Substitutions in an antibody Fv directed at a ribonuclease HI family protein

Target, a ribonuclease HI family protein from an Anaerolineales bacterium: MNLLTMRQNNGPAQPLTIYVDGSLRNLSDAGAAAIALAPGGYFLGWLSRKLARMTNNEAEYNAVLLGLDLAQCLGRRTVEIRSDSEVVVRQVMGLSRVNSTRLRPLHRQTCARIAQFEQVRLHHVPREQNMMADALATLAAAGQLVRMP

Starting Fv, numbered sequentially along each chain: VH: EVQLQESGPSLVKPSQTLSLTCSVTGDSISSADWSWIRKFPGNKLEYMGYISYRGDTDYHPSLKSRISITRDTSKNQYYLQLNSVTTEDTATYYCARGRLDYWGQGTSVTVSS VL: DIVLTQSPATLSVTPGDSVSLSCRASQSVDEDLHWYQQKSHESPRLLIKYTDIRASGIPSRFSGSGSGTDFTLSINSVETEDFGMYFCQQSIDDIATFGGGTKLEIK

A model of the two together, with the target as the first chain:
Amino acid sequence: MNLLTMRQNNGPAQPLTIYVDGSLRNLSDAGAAAIALAPGGYFLGWLSRKLARMTNNEAEYNAVLLGLDLAQCLGRRTVEIRSDSEVVVRQVMGLSRVNSTRLRPLHRQTCARIAQFEQVRLHHVPREQNMMADALATLAAAGQLVRMP
Amino acid sequence: EVQLQESGPSLVKPSQTLSLTCSVTGDSISSADWSWIRKFPGNKLEYMGYISYRGDTDYHPSLKSRISITRDTSKNQYYLQLNSVTTEDTATYYCARGRLDYWGQGTSVTVSS
Amino acid sequence: DIVLTQSPATLSVTPGDSVSLSCRASQSVDEDLHWYQQKSHESPRLLIKYTDIRASGIPSRFSGSGSGTDFTLSINSVETEDFGMYFCQQSIDDIATFGGGTKLEIK
């Protein structure tokens, strides 16, 4: 039985919280992860993805996109994304300009995806509050497949 | 939510310095980038420059020799100074946040003897 | 320098008409082209970002299209509150530039 399918059928009304992180392997590959948590702190689901070689900020953008994918898989149209990247949070929230030619396509793609939701909020969290997403992103960068317990 | 309000003189004499204040409520000025834009008679918009969340600035090349944008995080305000004004600086001046998603109401400034 | 040229300068229409406003860039701005509305005695309001993404709260009758150097803002079934100025703006450069504007007015 698929845990994600069961939770979608029960469709709780409360906002979904998703922690995201991007991680780099030494000078080679990157990884992204997204973890959905219920208000009580148990897992609702997760996704991870190995990424091609890229910068840290690009990996963090891909992690936000992966978090939005997870929200869609869970059937949620209202979601809170938590990220430890101040750069990405500021840019997506409209607080900072996006001057990087590498980041502008990702920023545009993120804006387009967010427009498909009823509501998306991004919040910056300290790295210490994002360790689970960091661990999954790091494993994804190494090419390791993780099943949630 | 976020609100921006420009304030300053409505009349300035040529050769003087134009000084404007943008007061921000509903958000911390240190959490975003902030811009000044002006609209000339005839509905032409010019982006004048910005101050980043870290305090870095950049300006329109034609203004670089006489413009300054600064901020005071304790007052939650940022400022425009434009030196040596001429009648060609007559415009409505706007402050705006980040990617220009929030604008102030604008303040009309006339440069005239 | 990137120059944005808007046409027509003025567009006179009756409420209910559908219209298109043009913005042409002197060189490619990719999809980094945004649209603003400014009504009389108001500040500019962001309508469309990145060519075709409506800003929050913008009615579906507004849409954008284009790429590179040629961009269009479309208003399907103009309403009385839509009359005013429309500006395009590019963000590919560090210092933004705006088009000269199109005035949408009642016929």
């Amino acid at each position: 039985m698929n845990l994600l399918t069961m939770r979608q059928n029960n469709g709780p009304a409360q906002p979904l919280t998703i922690y995201v992180d991007g991680s780099l392997r030494n000078l080679s590959d990157a990884g992204a992860a997204a973890i959905a948590l219920a208000p009580g702190g148990y897992f609702l689901g997760w996704l991870s993805r190995k990424l091609a070689r890229m910068t840290n900020n690009e990996a963090e953008y891909n992690a936000v996109l992966l978090g939005l994918d997870l929200a869609q898989c869970l059937g949620r149209r209202t979601v809170e994304i938590r990220s430890d990247s101040e750069v990405v949070v500021r840019q997506v929230m409209g607080l900072s300009r996006v001057n990087s030619t590498r980041l502008r396509p990702l920023h545009r793609q993120t804006c387009a995806r967010i427009a498909q939701f009823e509501q998306v909020r991004l919040h910056h969290v300290p790295r210490e509050q994002n360790m689970m997403a960091d661990a999954l992103a790091t494993l994804a960068a190494a090419g390791q497949l993780v099943r949630m317990p | 939510e976020v609100q921006l309000q420009e304030s300053g003189p409505s009349l300035v004499k040529p050769s003087q310095t134009l000084s404007l204040t943008c007061s921000v409520t509903g958000d911390s000025i240190s959490s975003a980038d902030w811009s000044w834009i002006r609209k000339f008679p005839g509905n032409k918009l010019e982006y004048m420059g910005y101050i980043s969340y870290r305090g870095d600035t950049d300006y329109h090349p034609s203004l670089k020799s006489r413009i300054s944008i600064t901020r005071d995080t304790s007052k939650n305000q940022y400022y425009l100074q434009l030196n040596s004004v001429t009648t060609e600086d007559t415009a409505t001046y706007y402050c705006a946040r980040g990617r220009l998603d929030y604008w102030g109401q604008g303040t009309s400034v006339t440069v005239s003897s | 320098d990137i120059v944005l040229t808007q046409s027509p300068a003025t567009l006179s229409v009756t409420p209910g008409d559908s219209v298109s406003l043009s913005c042409r860039a002197s060189q490619s701005v990719d999809e980094d082209l945004h649209w603003y509305q400014q009504k009389s005695h108001e500040s500019p309001r962001l309508l469309i970002k990145y060519t075709d993404i409506r800003a929050s709260g913008i009615p579906s009758r507004f849409s954008g299209s284009g790429s590179g150097t040629d961009f269009t803002l479309s208003i399907n079934s103009v309403e009385t509150e839509d009359f005013g100025m429309y500006f395009c703006q590019q963000s590919i450069d560090d210092i933004a530039t705006f088009g000269g504007g199109t005035k949408l007015e009642i016929k």

All structures and binding changes described here are computational predictions, unconfirmed by measurement.

1. With phenylalanine in place of VL Ile53 and asparagine in place of VL Ser91, predicted affinity falls sharply from that of the starting Fv, the initial running best. Ile53 lies against target Cys111 and Ala112, while Ser91 grazes target Arg104. The mutant cannot be placed reliably; an aromatic ring may crowd the target helix, but either substitution could be responsible.

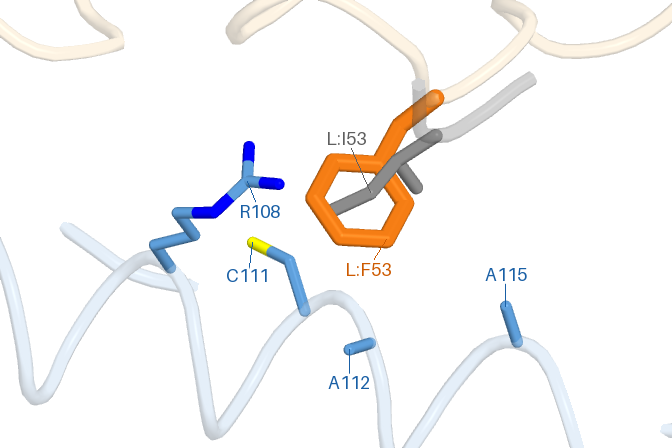
Phenylalanine (orange, new) in place of VL Ile53 (gray, old), with target Arg108, Cys111, Ala112 and Ala115 (blue). The close-ups each come from a single predicted structure, whose polar contacts are dashed; the text counts only contacts that most of the models share.

2. Glutamine in place of VH Tyr50 and valine in place of VL Ile53, introduced into the running best, shift computed binding very unfavorably. Tyr50 rests against target Arg97 and hydrogen-bonds to it. Both replacements are smaller and may leave gaps, although the mutant's orientation is too uncertain to tell.

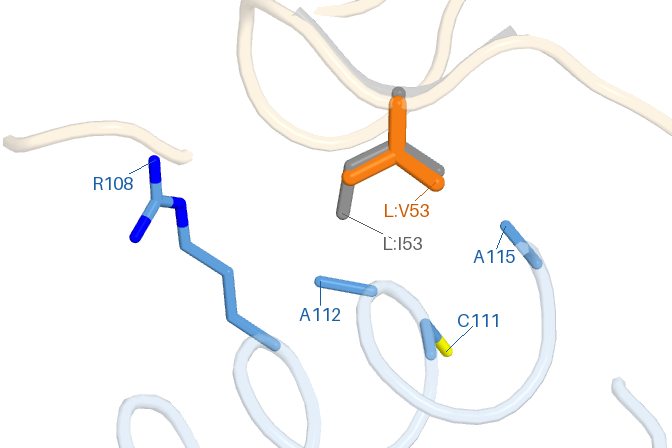
Valine in place of VL Ile53, with target Cys111 and Ala112.

3. With glycine in place of VL Asp32 and leucine in place of VL Ile92, modelled binding deteriorates greatly. Both original residues hold target Arg104, Asp32 by a salt bridge and Ile92 by packing and a main-chain hydrogen bond. No dependable complex emerges, plausibly because that arginine loses its countercharge.

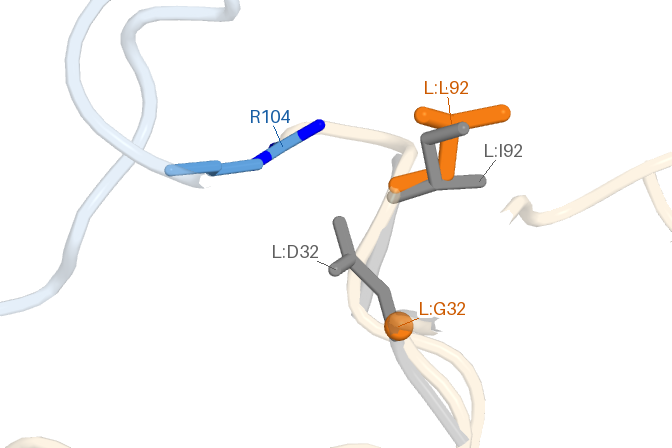
Glycine in place of VL Asp32 and leucine in place of VL Ile92, with target Arg104.

4. The mutant with tryptophan in place of VH Ser31 and leucine in place of VL Glu31 should bind more tightly than the running best. Tryptophan keeps serine's main-chain hydrogen bond to target Arg90 and spreads over target Glu86, Arg90, Leu95 and His124. Leucine lies against target Arg108, as glutamate does, and VH Arg99 gains contact with target Ser96. Surface buried by the broad indole may explain the gain, though its share is not isolated. Both substitutions are carried forward.

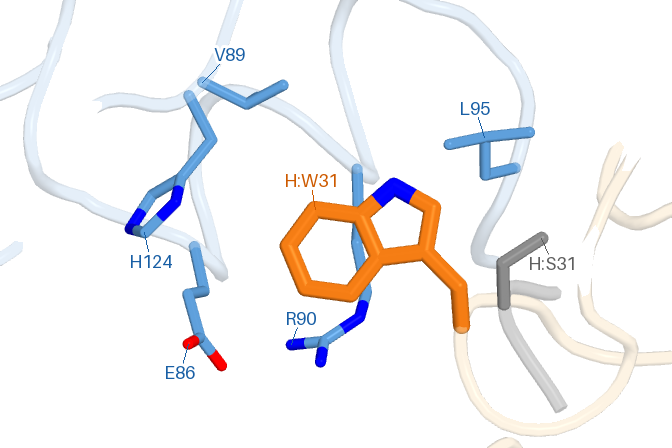
Tryptophan in place of VH Ser31, with target Glu86, Arg90, Leu95 and His124.

5. Isoleucine in place of VH Tyr50, with tyrosine in place of VL Asp94, produces much weaker predicted binding. The original residues offer target Arg97 a hydrogen bond and a salt bridge, respectively. The mutant's position is unresolved, but removing both hydroxyl and carboxylate probably leaves that guanidinium poorly satisfied.

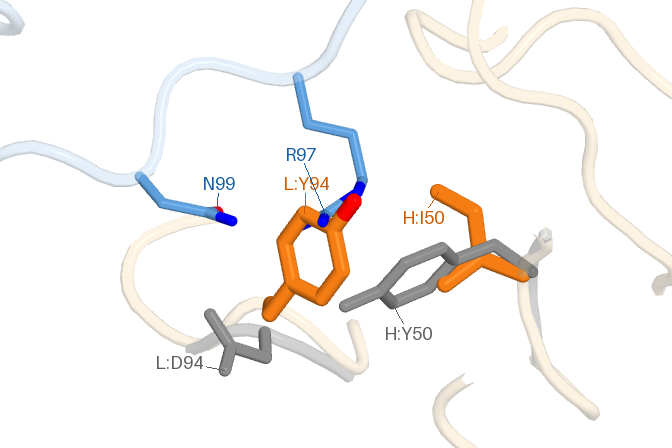
Isoleucine in place of VH Tyr50 and tyrosine in place of VL Asp94, overlaid on the earlier pose, with target Arg97.

6. All told, the mutant with leucine in place of VH Arg97 and isoleucine in place of VH Gly98 is expected to bind about as well as the running best. Leucine keeps contact with target Leu95 but gives up a hydrogen bond to the target Met93 backbone. Isoleucine meets target Ser96 and Arg97, which glycine only skims, while VH Arg99 loses its main-chain bond with target Gly94 and contact with target Ser96 and His107. Gains and losses seem to cancel, and neither substitution is kept.

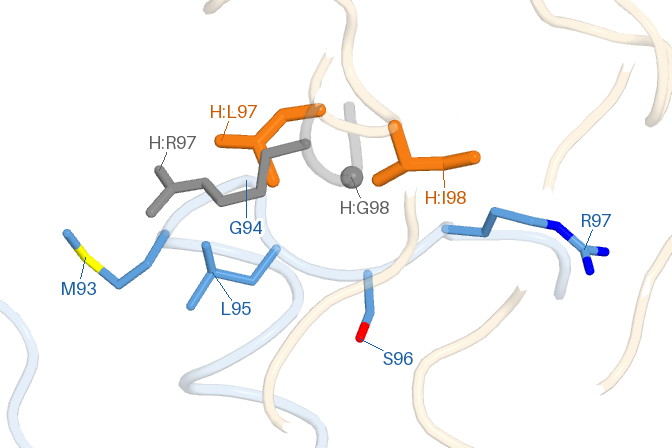
Leucine and isoleucine in place of VH Arg97 and Gly98, with target Met93 through Arg97.

7. With glutamine in place of VH Tyr53 and asparagine in place of VL Tyr50, computed affinity decreases steeply. The VH tyrosine leans on target Arg90; the VL tyrosine covers target His107 and Arg108 and hydrogen-bonds to the histidine. No trustworthy arrangement results, perhaps because small amides cannot replace aromatic surfaces.

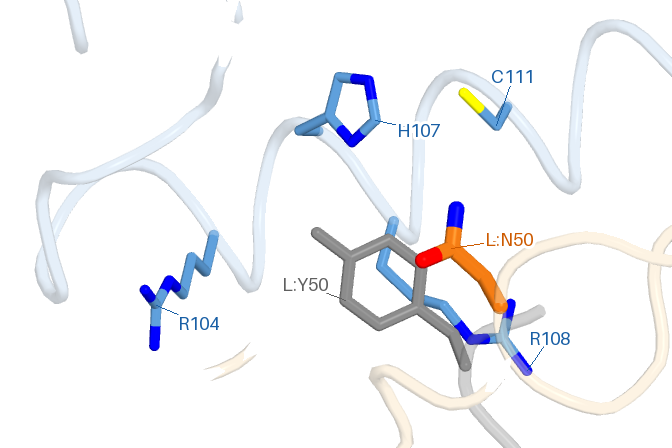
Asparagine in place of VL Tyr50, with target His107 and Arg108.

8. Aspartate in place of VL Tyr50 and arginine in place of VL Asp52 shift predicted binding unfavorably. The new aspartate still touches target Arg108, but the hydrogen bond and packing with target His107 disappear. VL position 52 has no persistent contact before or after. A new salt bridge from VL Asp30 to target Arg108 apparently fails to compensate.

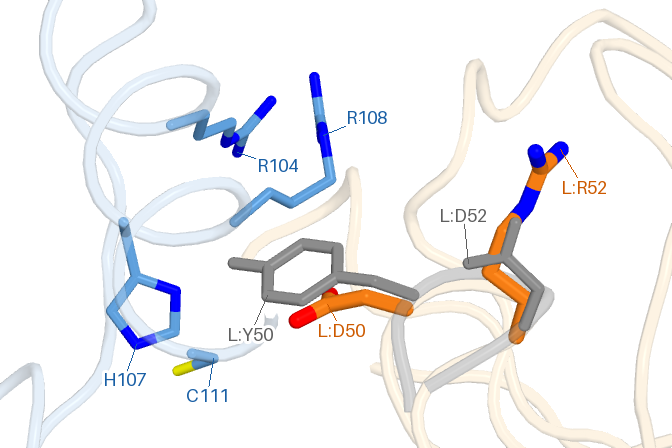
Aspartate and arginine in place of VL Tyr50 and Asp52, with target His107 and Arg108.

9. With aspartate in place of VH Trp31 and tryptophan in place of VL Tyr50, modelled binding deteriorates severely. The first removes the indole lying over target Arg90 and Leu95; the second removes the hydroxyl available to target His107 and adds bulk. Either could matter, and the mutant yields no reliable contacts to distinguish them.

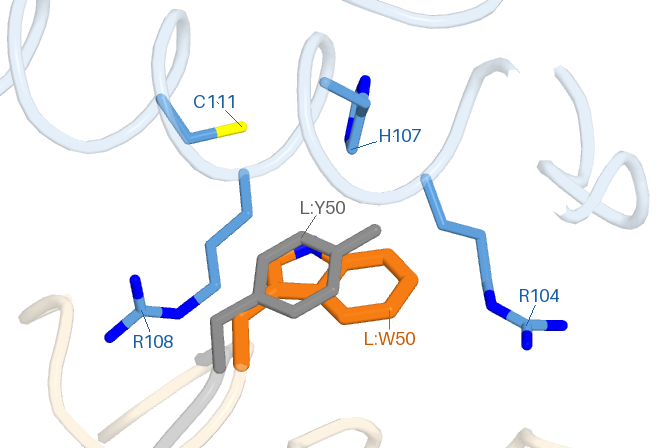
Tryptophan in place of VL Tyr50, with target His107 and Arg108.

10. The mutant with threonine in place of VH Arg99 and arginine in place of VL Asp94 is predicted to bind more tightly. Threonine gives up contact with target Ser96 and His107, but hydrogen-bonds to the target Gly94 backbone and touches target Arg97. VL position 94 trades its salt bridge with target Arg97 for a main-chain hydrogen bond. New hydrogen bonds also join VH Tyr47 to that arginine and VH Arg97 to the target Gly94 backbone. This rearranged network may outweigh the lost ion pair. Both substitutions enter the running best.

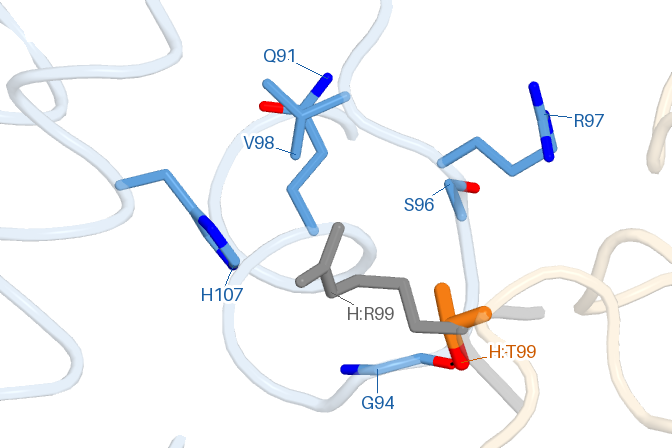
Threonine in place of VH Arg99, with target Gly94, Ser96, Arg97 and His107.

11. Glutamine in place of VH Tyr50, with glycine in place of VH Arg97, produces weaker computed binding. Glutamine hydrogen-bonds to target Arg97, which loses its bond with VH Tyr47 and its packing against VH Asp33. Glycine forfeits the side-chain bond to the target Gly94 backbone, and VH Thr99 exchanges packing there for a main-chain bond. A looser hold on this target loop is the likely cost.

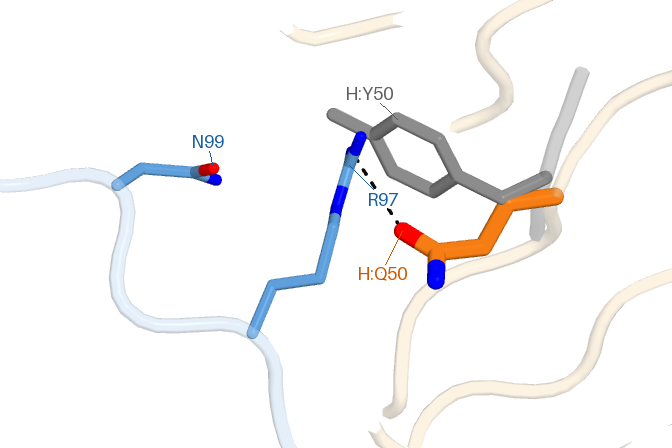
Glutamine in place of VH Tyr50, with target Arg97 and Asn99.

12. Overall, the mutant with isoleucine in place of VH Tyr53 and threonine in place of VH Asp101 is expected to bind much like the running best. Isoleucine takes over the contact with target Arg90, suggesting that aliphatic surface suffices, and VH position 101 still only brushes target Gly94. The hydrogen bond from VH Arg97 to that glycine gives way to one from the VH Thr99 main chain. Neither substitution is retained.

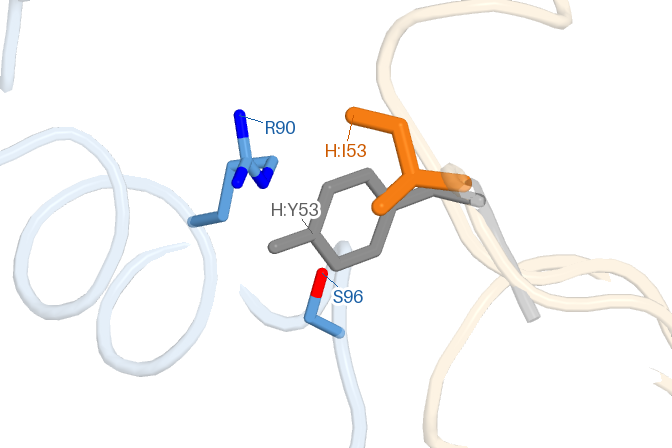
Isoleucine in place of VH Tyr53, with target Arg90 and Ser96.

13. With glutamine in place of both VH Tyr50 and VL Leu31, predicted affinity is roughly maintained. VL Gln31 keeps contact with target Arg108 and adds a hydrogen bond, perhaps offsetting the reduced packing of target Arg97 against VH positions 50 and 33. This suggests that the partner substitutions contribute to the losses in mutants 2 and 11. The running best is unchanged.

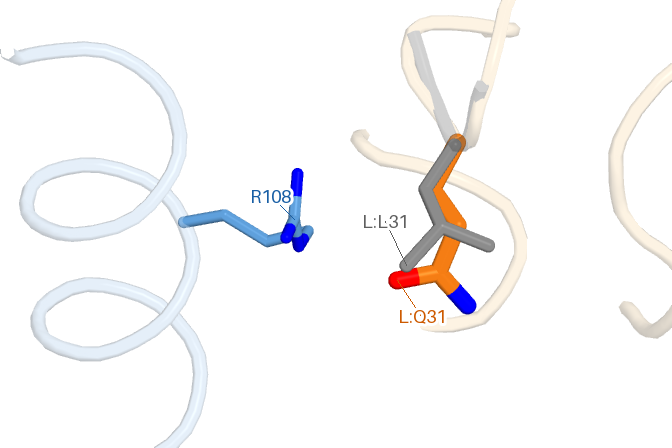
Glutamine in place of VL Leu31, with target Arg108.

14. Serine in place of VH Asp33 and glutamate in place of VL Ile53 shift modelled binding very unfavorably. Asp33 pairs main chains with target Leu95, lies along target Ser96 and Arg97, and hydrogen-bonds to the latter's backbone. The mutant has no convincing placement; a weakened loop contact or a charge beside nonpolar target Cys111 and Ala112 could be the cause.

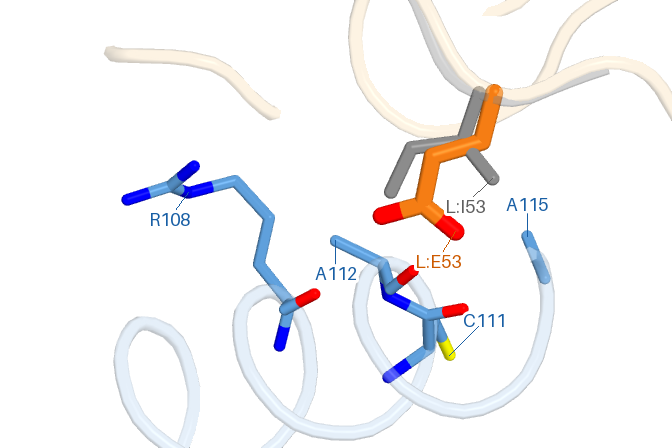
Glutamate in place of VL Ile53, overlaid on the earlier pose, with target Cys111 and Ala112.

15. With glutamate in place of VH Tyr50 and leucine in place of VL Ala96, computed binding improves. Glutamate replaces tyrosine's packing against target Arg97 with a salt bridge, and leucine reaches the same arginine where alanine makes no lasting contact. The VL Asp93 main chain also bonds to it, although its packing with VH Asp33 lapses. Charge pairing and nonpolar enclosure probably work together. Both substitutions are carried forward.

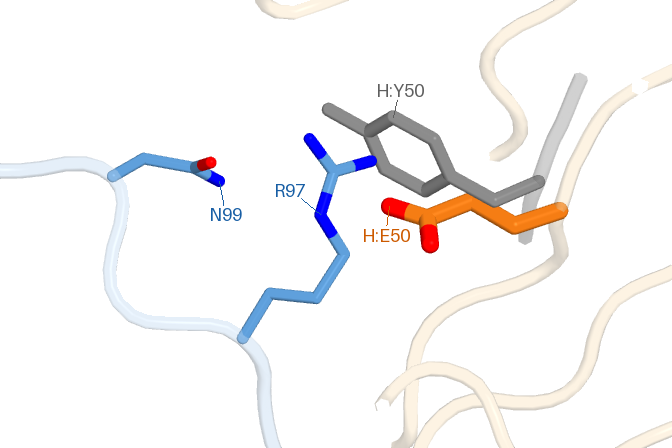
Glutamate in place of VH Tyr50, with target Arg97 and Asn99.

16. The mutant with phenylalanine in place of VH Asp33 and lysine in place of VL Ser91 is expected to bind far less tightly. Phenylalanine preserves the main-chain pairing with target Leu95 and covers more of the loop. Lysine's main chain bonds to target Arg104, which serine scarcely reaches, but its positive charge approaches target Arg97. That arginine loses packing with VH Thr99 and its bond with VL Asp93, while VH Arg97 loses its bond to target Gly94. Repulsion, possibly with crowding, appears to outweigh the added surface.

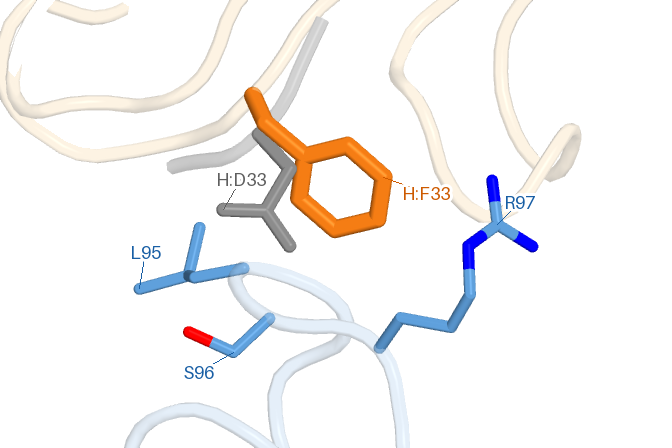
Phenylalanine in place of VH Asp33, with target Leu95, Ser96 and Arg97.

17. Asparagine in place of VH Ala32, with leucine in place of VH Gly98, produces much weaker predicted binding. Alanine sits against target Leu95, and glycine lightly touches target Arg97. No credible complex is obtained. Since mutant 6 tolerates isoleucine at VH position 98, a larger, polar residue beside target Leu95 is a reasonable suspect, although the backgrounds differ.

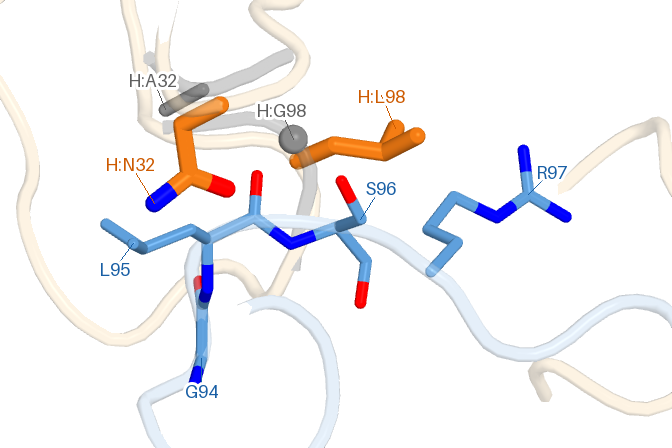
Asparagine and leucine in place of VH Ala32 and Gly98, overlaid on the earlier pose, with target Gly94 through Arg97.

The overall best is mutant 15, which carries VH Trp31, Glu50 and Thr99 with VL Leu31, Arg94 and Leu96. Its interface is confidently modelled, and its predicted binding is far better than that of the starting Fv.

Final Fv: VH: EVQLQESGPSLVKPSQTLSLTCSVTGDSISWADWSWIRKFPGNKLEYMGEISYRGDTDYHPSLKSRISITRDTSKNQYYLQLNSVTTEDTATYYCARGTLDYWGQGTSVTVSS VL: DIVLTQSPATLSVTPGDSVSLSCRASQSVDLDLHWYQQKSHESPRLLIKYTDIRASGIPSRFSGSGSGTDFTLSINSVETEDFGMYFCQQSIDRILTFGGGTKLEIK

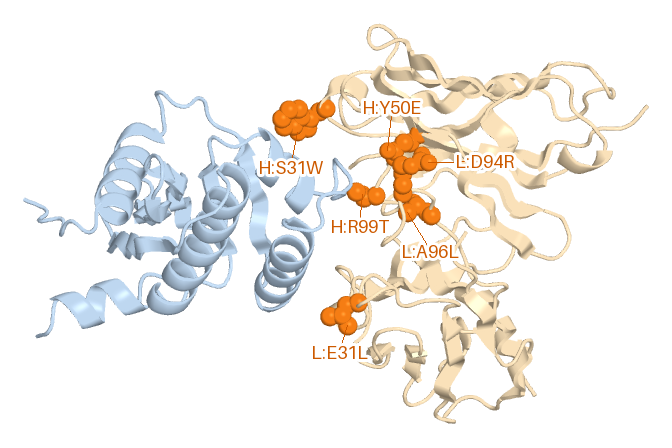
The final complex, with the target pale blue, the Fv pale orange and substituted side chains as orange spheres.

The predictions favor a binder that grips the target's Gly94 to Arg97 loop and covers the neighboring helices. Target Arg97 is best served by an acid at VH 50 together with aliphatic bulk at VL 96 and main-chain hydrogen bonds from VL 93 and 94. VH Asp33, Arg97 and Thr99 bond to the loop's backbone, and small VH Ala32 fits against target Leu95. On the helices, the models favor a large aromatic at VH 31 and a ring or aliphatic group at VH 53 for target Arg90, an acid at VL 32 for target Arg104, tyrosine at VL 50 for target His107 and Arg108, and isoleucine at VL 53 for target Cys111 and Ala112.

They disfavor replacing VL Tyr50 or Ile53, removing the acid at VL 32 or VH 33, and bringing positive charge toward target Arg97 from VL 91. Because every mutant pairs two substitutions, each single-position preference remains an inference.